The binder in this story covered a mostly helical face of a DUF1878 domain-containing protein from Bacillus. On that surface, leucine, methionine and tyrosine side chains lay among charged and polar ones, and a short loop offered both hydrophobic groups and backbone for hydrogen bonding.

The target sequence: MIRYQINIIKELITNNEQPFYIVVVKYLFEEVQVMALLNILSIFKARLENKKIAEFNKNDVLFKKFNINMNSLYAAVEPSVIEFNYYVCKIFYQKIDIKILINSLKEQSIYYSVCSYLLNQIDQKELMSEYSV

The starting design, a 79-residue minibinder: MSSELTEKMKAKFEALPEETKQKFVEAYKKVKEEGNGDVEDKLKEIYKEATGEPINDPLALAVLIYMVRQAVLKAALSS

Folding the sequences together gives this model.
Amino acid sequence: MIRYQINIIKELITNNEQPFYIVVVKYLFEEVQVMALLNILSIFKARLENKKIAEFNKNDVLFKKFNINMNSLYAAVEPSVIEFNYYVCKIFYQKIDIKILINSLKEQSIYYSVCSYLLNQIDQKELMSEYSV
Amino acid sequence: MSSELTEKMKAKFEALPEETKQKFVEAYKKVKEEGNGDVEDKLKEIYKEATGEPINDPLALAVLIYMVRQAVLKAALSS
């Protein structure tokens, strides 16, 4: 746990162009939480590519650890930023600014297309809130 | 017990032949030049070709992307 965070800090000292690692330090993410987050993004990529469920990179043990509903996660439908935020809350046990989180991943080229897709949904959030009036 | 997937992947990258590291660098640069930014599948392909082992864990893949970004930056600063 603390060893993972120390190793991330060492990388930030040598290269401050790693904005996701800054988020990891800021929120004190543990390696298992980062594994869960990245495994969610891997599944979102497969869902966006219309891959069959058999082709998903599944990690049921990891998702059970965080009480993530695997039937919903492995569903053959387009993912959403609302769904993403729900999983983030499950993984980190705190409210995370998901726009900052997603931008930090995108800037490190981690699941860039998934991150771009989710950011586009965030940008349309104003239209969605108008429907709730 | 060590949660050192990150350190294991860094060590594996550092042990790779320089030719292989250059393939990663060129693939990363090409994807960035094309503007889409998705590097995962290409880097996984290069890694499997060079080592005979797949990358199945998204964290290990993110570490590989990090190491490749570091190599790109180092090469730019050295020229």
């Amino acid at each position: 746990m603390i060893r993972y965070q120390i190793n991330i800090i060492k990388e930030l000292i040598t290269n401050n162009e790693q904005p996701f690692y800054i988020v990891v330090v800021k929120y004190l993410f543990e390696e298992v939480q980062v594994m869960a987050l990245l495994n969610i993004l891997s599944i979102f990529k497969a869902r966006l590519e219309n891959k069959k469920i058999a082709e998903f990179n599944k990690n049921d043990v990891l998702f059970k650890k965080f009480n993530i509903n695997m039937n919903s996660l492995y569903a053959a439908v387009e993912p959403s930023v609302i769904e993403f935020n729900y999983y983030v809350c499950k993984i980190f046990y705190q409210k995370i600014d998901i726009k900052i989180l997603i931008n930090s991943l995108k800037e490190q080229s981690i699941y860039y297309s998934v991150c771009s897709y989710l950011l586009n949904q965030i940008d349309q959030k104003e239209l969605m809130s108008e429907y709730s009036v | 017990m060590s949660s050192e997937l990150t350190e294991k992947m860094k060590a594996k990258f550092e042990a790779l032949p320089e030719e292989t590291k250059q393939k990663f660098v060129e693939a990363y640069k090409k994807v960035k030049e094309e503007g889409n930014g998705d590097v995962e599948d290409k880097l996984k392909e290069i890694y499997k070709e060079a080592t005979g082992e797949p990358i199945n864990d998204p964290l290990a893949l993110a570490v590989l992307i990090y190491m490749v970004r570091q190599a790109v930056l180092k090469a730019a600063l050295s020229s």

All structures and binding outcomes described here came from computation, not from measurement. A script chose the edits, and each candidate was built on and compared with the best design so far, the current lead.

The first candidate carried p.Glu40Met in the binder's third helix, and it underperformed badly in silico. Glu40 had rested against target Tyr111 and hydrogen-bonded to its backbone. Methionine is similar in length but a poor hydrogen-bond partner, which may be why no reliable binding arrangement emerged.

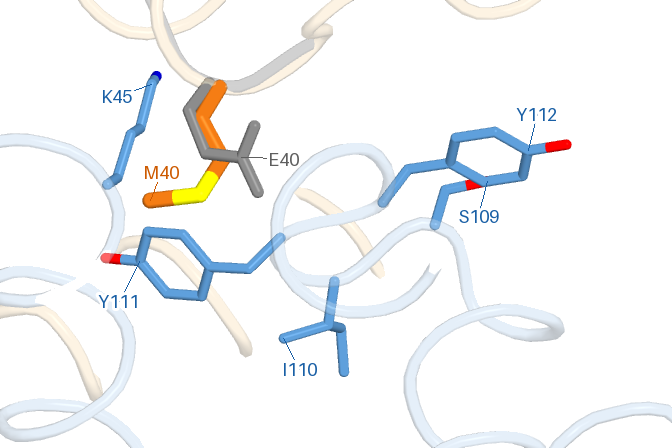
Binder p.Glu40Met laid onto the earlier pose, with the old side chain gray, the new one orange and target residues, including Lys45 and Tyr111, blue. Dashes in these pictures mark polar contacts in a single prediction; the text follows the consensus of the predictions, so the two can differ.

Next door, p.Asp41Arg was expected to make a much weaker binder. Asp41 had formed a salt bridge with target Lys45. Arginine put a positive charge where a negative one had complemented the lysine, and the binder could no longer be placed with confidence.

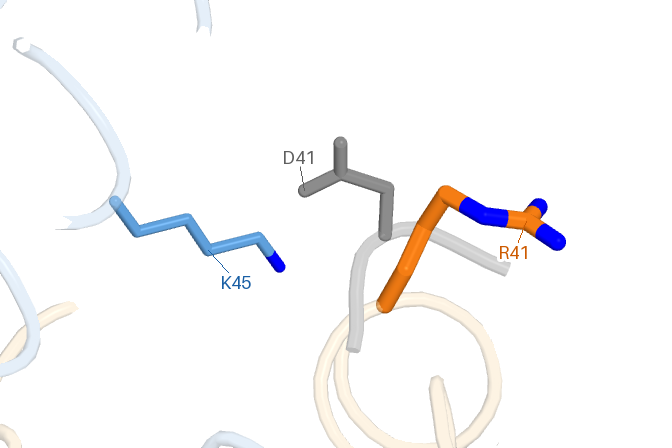
Binder p.Asp41Arg beside target Lys45.

In the binder's fourth helix, p.Gln70Phe also fell far short in silico. The glutamine had hydrogen-bonded to target Gln18. A bulky, nonpolar ring cannot do the same, a plausible reason why the modelled complex became uncertain.

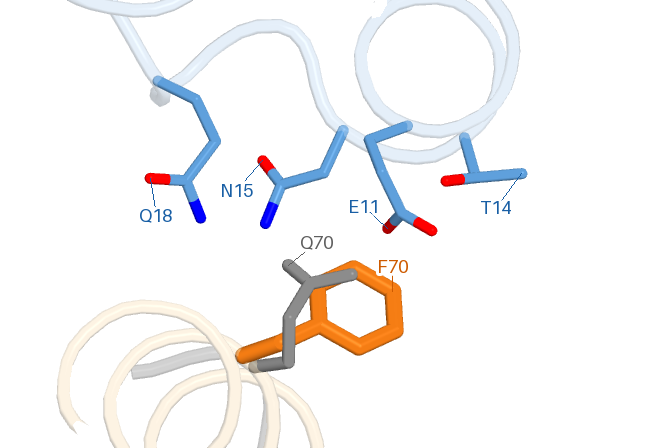
Binder p.Gln70Phe laid onto the earlier pose, near target Asn15 and Gln18.

With p.Glu4Gln in its first helix, the next candidate was expected to be a much stronger binder, and it became the current lead. Both side chains only grazed target Glu31, so the contacts did not explain the gain. Removing a negative charge near that glutamate may have eased repulsion, which acts even without direct contact.

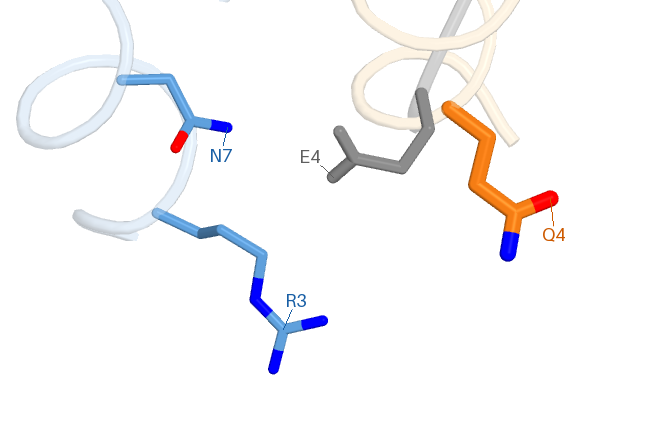
Binder p.Glu4Gln with target Arg3 and Asn7.

Built on that lead, p.Asp41Met underperformed heavily in silico. Methionine could not keep the salt bridge to target Lys45, and no dependable pose was found. Since a neutral replacement had now failed as well as a positive one, the negative charge itself seemed to matter.

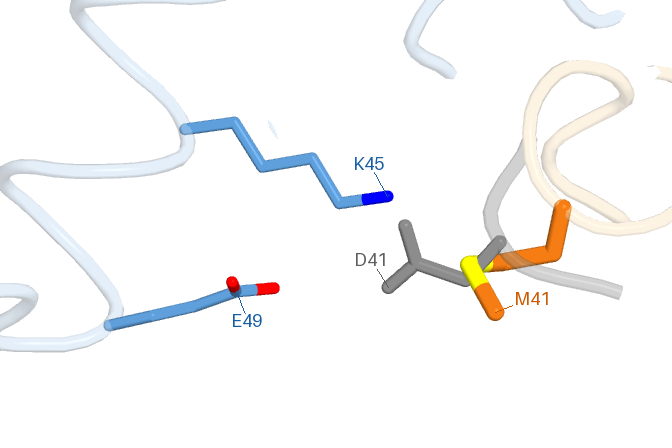
Binder p.Asp41Met with target Lys45 and Glu49.

In the loop before the binder's third helix, p.Asp38Asn was predicted to weaken binding greatly. Asp38 had touched target Lys45 and hydrogen-bonded to the backbone of target Tyr112 and Ser113, as well as to the Ser113 side chain. It also sat near the like-charged target Glu49, yet neutralizing it left the pose unresolved. Those hydrogen bonds probably depended on a carboxylate and outweighed any repulsion.

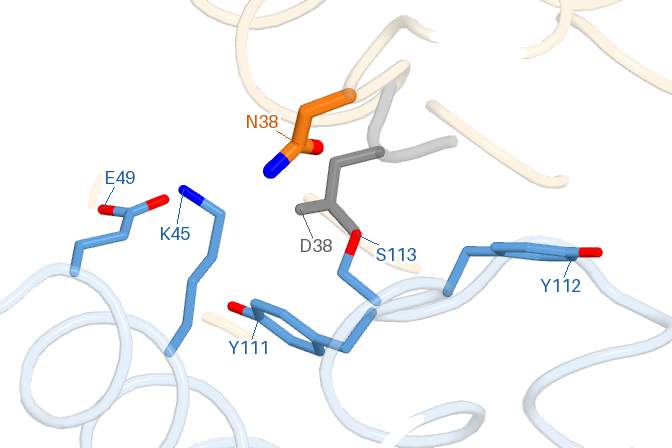
Binder p.Asp38Asn laid onto the earlier pose, with target Lys45, Glu49, Tyr112 and Ser113.

Back in the first helix, p.Lys10Gly underperformed by a wide margin in silico. Binder Lys10 had lain against target Glu11 in a salt bridge. Glycine removed that pairing and also tends to destabilize helices, and either effect could account for the lack of a convincing pose.

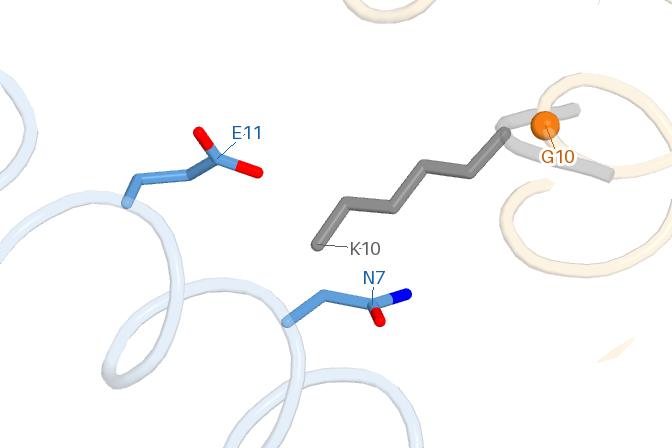
Binder p.Lys10Gly with target Asn7 and Glu11.

The candidate with p.Glu40Ile was expected to be a far weaker binder. Isoleucine has no polar group to take over the glutamate's hydrogen bond to the backbone of target Tyr111. As with methionine, the binder's placement became doubtful.

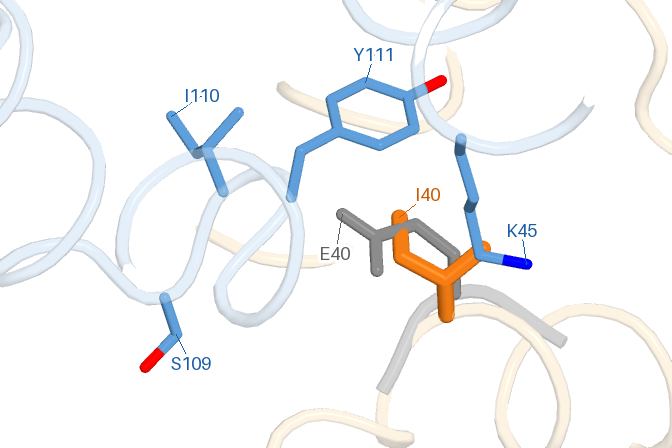
Binder p.Glu40Ile laid onto the earlier pose, with target Lys45, Ser109, Ile110 and Tyr111.

Another first-helix edit, p.Thr6Val, underperformed sharply in silico. Valine resembles threonine in shape but lacks the hydroxyl that had hydrogen-bonded to target Glu31, and it made no lasting contact. The binder shifted, and its Tyr28 lost both packing and a hydrogen bond with target Ser109. That small hydroxyl apparently helped align the whole interface.

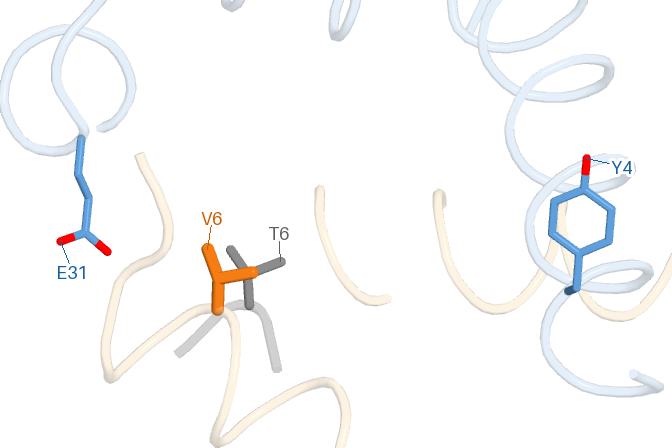
Binder p.Thr6Val with target Tyr4 and Glu31.

Together, p.Ser3Leu, p.Lys10Leu and p.Ile65Val were expected to give a weaker binder. Neither leucine held on to the target, so the faint contact of binder Ser3 with target Glu31 and the salt bridge to target Glu11 were gone. The binder took a different pose, with its position 65 in the fourth helix meeting target Tyr111 instead of Ser109. The lost salt bridge was a reasonable suspect, but no edit could be singled out.

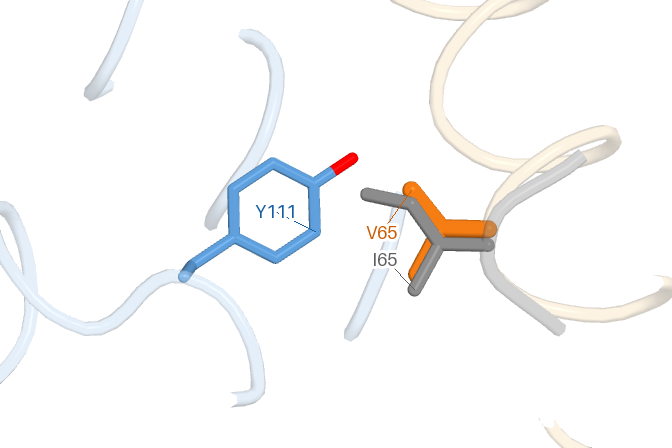
Binder p.Ile65Val beside target Tyr111, with the old binder laid onto the new pose.

Alone, p.Ser3Gly in the binder's N-terminal loop outperformed the current lead in silico and was carried forward with Gln4. Glycine brushed target Glu31 just as lightly as serine had, so the contacts offered no explanation. Extra backbone freedom just before the helix was one possibility.

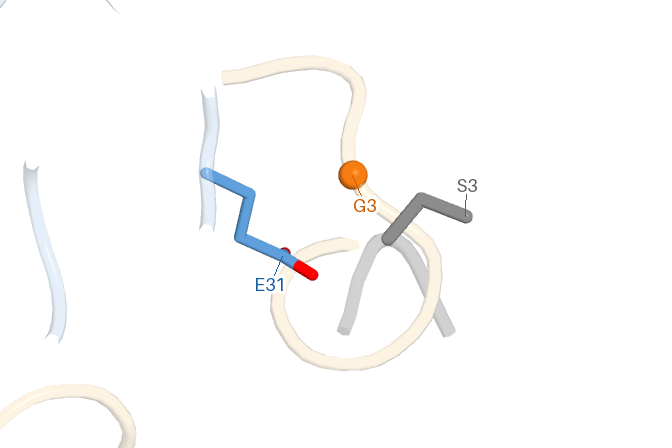
Binder p.Ser3Gly near target Glu31.

A candidate combining p.Gly3Lys, p.Pro58Gly and p.Tyr66Phe underperformed severely in silico. Binder Gly3 had been peripheral, but Pro58 in the fourth helix had nestled among target Leu38, Asn39, Ser42 and Tyr111. Binder Tyr66 had leaned on target Gln18 and Tyr21, its backbone hydrogen-bonding to the former. No trustworthy pose remained, perhaps because the proline's packing was lost, though the edits were not tested apart.

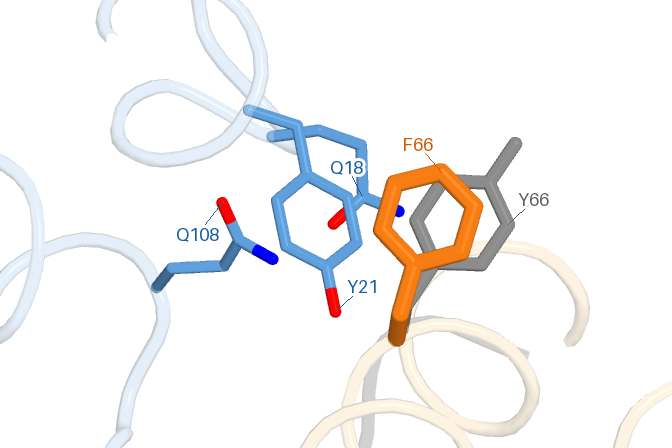
Binder p.Tyr66Phe laid onto the earlier pose, with target Gln18, Tyr21 and Gln108.

Much weaker binding was also predicted for p.Val39Lys, p.Val63Phe and p.Ile65Met together. The binder's loop residue Val39 had just reached target Ser109, and its Val63 had skimmed target Tyr21, while its Ile65 had sat against target Ser109 and Ile110. Longer or bulkier side chains may have crowded the interface, but without a settled pose the cause stayed open.

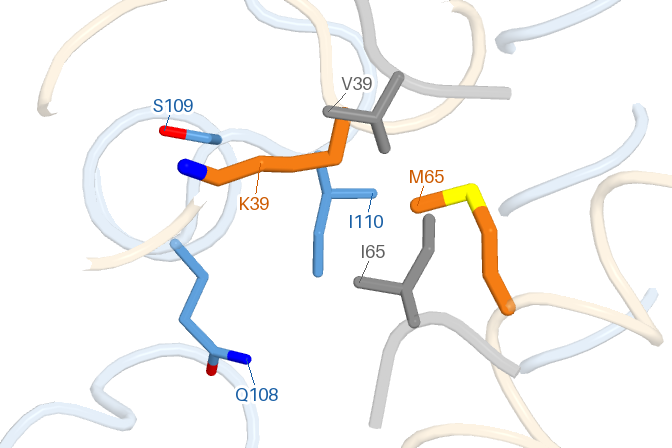
Binder p.Ile65Met and p.Val39Lys with target Gln108, Ser109 and Ile110.

Then came p.Glu40Leu, which underperformed greatly in silico. Leucine could not supply the hydrogen bond to the backbone of target Tyr111, and again the complex was poorly defined. Hydrophobic packing alone seemed insufficient here, whatever the side chain's shape.

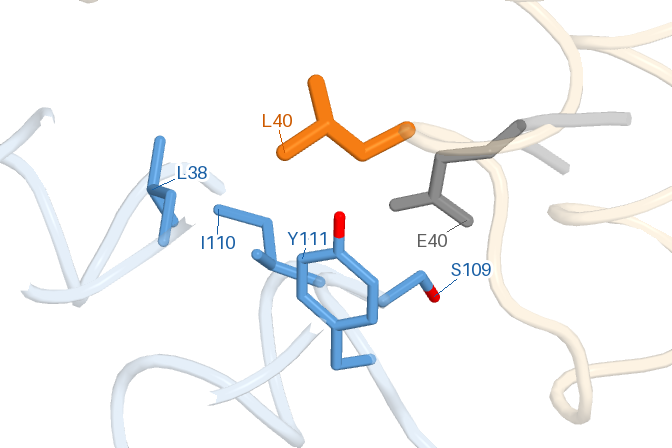
Binder p.Glu40Leu with target Leu38, Ser109, Ile110 and Tyr111.

A candidate combining p.Phe13Tyr, p.Asn36Gly and p.Tyr66Met was expected to be a stronger binder, and all three edits entered the current lead. Position 13, in the binder's first helix, had no persistent target contact before or after, while Gly36 gave up most of the asparagine's packing on target Tyr112. Binder Met66 left target Gln18, kept Tyr21 and reached Gln108 and Ile110, suggesting that a flexible, nonpolar chain suited that patch.

Elsewhere, binder Val39 settled against target Ser109 and binder Ala62 against target Leu38, while binder Gln70 traded its hydrogen bond with target Gln18 for packing. Binder Ile65 lost target Ser109, and binder Arg69 lost its bond to the backbone of target Glu107. No single edit could take the credit.

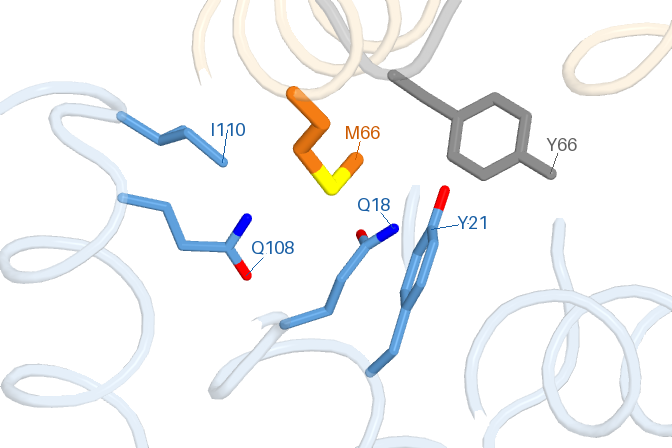
Binder p.Tyr66Met among target Gln18, Tyr21, Gln108 and Ile110.

The loop reversion p.Gly36Asn performed about the same in silico, so Gly36 stayed. Asparagine regained its packing on target Tyr112, and the contacts just lost by binder Ile65 and Arg69 returned, while others slipped, including that of binder Val39 with target Ser109. The preceding gain therefore probably came from Tyr13, Met66 or both.

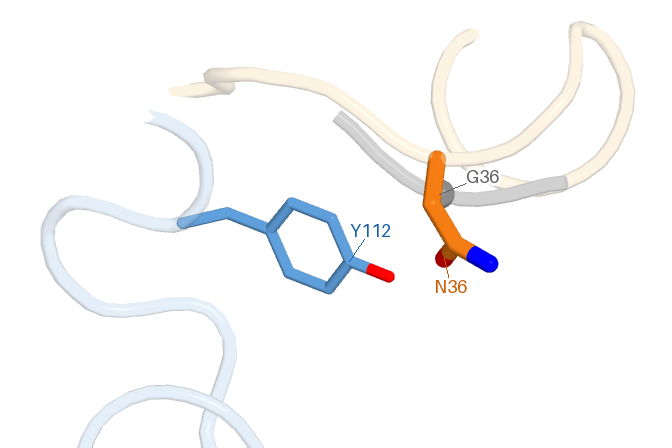
Binder p.Gly36Asn beside target Tyr112.

With p.Glu40Asp, the design was expected to be a weaker binder. The shorter acid formed a salt bridge with target Lys45 but gave up the packing and backbone hydrogen bond at target Tyr111. The setback was milder than with the hydrophobic replacements, suggesting that both charge and reach counted.

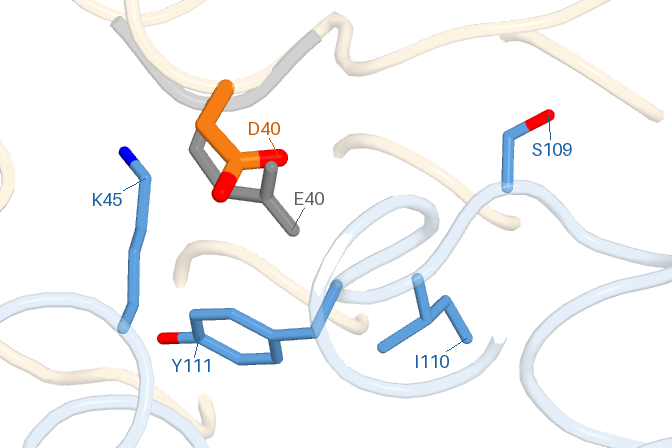
Binder p.Glu40Asp with target Lys45, Ser109, Ile110 and Tyr111.

A charge reversal in the first helix, p.Glu7Arg, left predicted binding essentially unchanged and was not kept. Binder Glu7 had touched target Asn7, whereas arginine found no steady partner. Packing also lapsed between binder Thr6 and target Tyr4, and between binder Gln70 and target Gln18, so these contacts appeared dispensable.

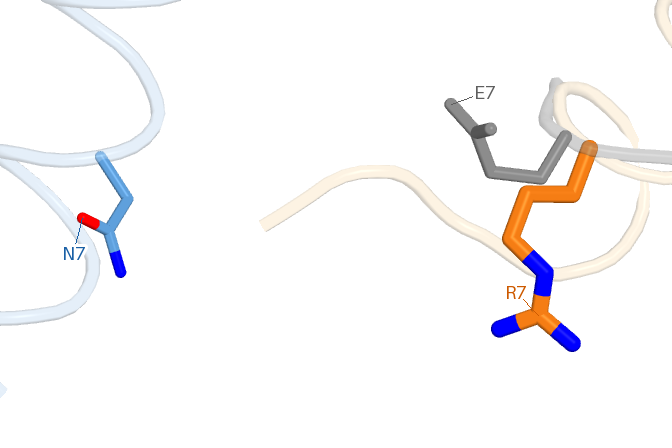
Binder p.Glu7Arg near target Asn7.

Tried again on the updated lead, p.Glu40Ile still underperformed drastically in silico. The glutamate's hold on target Tyr111 was removed and no credible pose emerged. The edits accepted in the meantime had evidently not made that interaction optional.

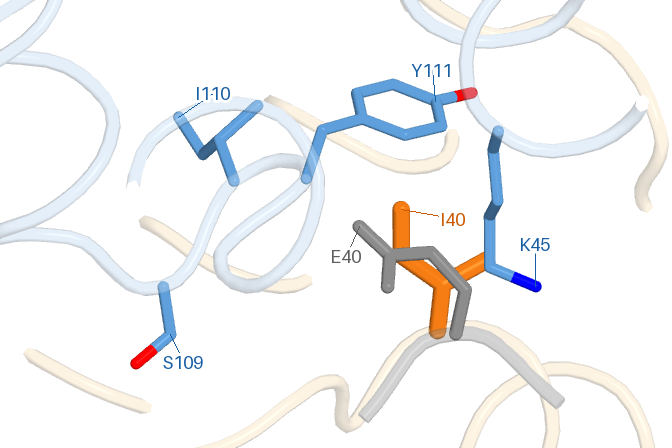
Binder p.Glu40Ile with target Lys45, Ser109, Ile110 and Tyr111.

The best design overall carried p.Ser3Gly, p.Glu4Gln, p.Phe13Tyr, p.Asn36Gly and p.Tyr66Met. It was expected to be a much stronger binder than the starting design, and its interface was modelled with confidence.

Its sequence: MSGQLTEKMKAKYEALPEETKQKFVEAYKKVKEEGGGDVEDKLKEIYKEATGEPINDPLALAVLIMMVRQAVLKAALSS

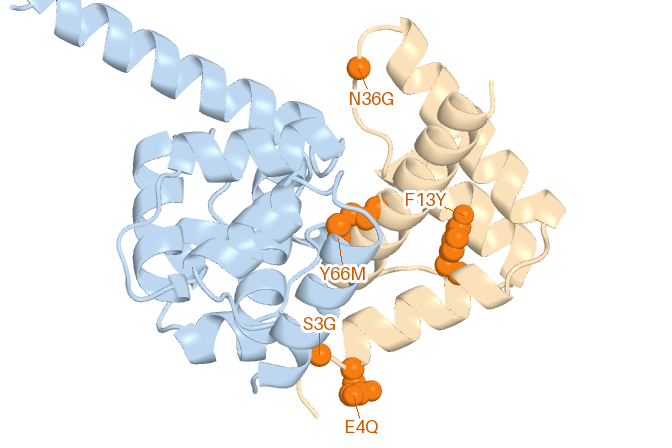
The whole final complex, with the target pale blue, the binder pale orange and the side chains that differ from the start as orange spheres.

For this target, the predictions favored a binder with an acidic cluster: Asp38 bonding to target Tyr112 and Ser113, Glu40 reaching the backbone of target Tyr111, and Asp41 pairing with target Lys45. In the binder's first helix, they favored a hydroxyl at position 6 for target Glu31 and a lysine at position 10 for target Glu11. Nonpolar packing came largely from binder Pro58, Leu59, Ala62, Ile65 and Met66, although methionine's benefit was never separated from that of Tyr13. Binder position 70 did better with a polar amide than with an aromatic ring.

The predictions argued against neutralizing the acidic cluster, shortening Glu40 or stripping away the polar groups at binder positions 6, 10 and 70. Binder positions 7 and 36 tolerated the changes tried. The single edits that improved predicted binding lay at the rim of the interface, where the binder did better with glycine at position 3 and far better with a neutral glutamine at position 4.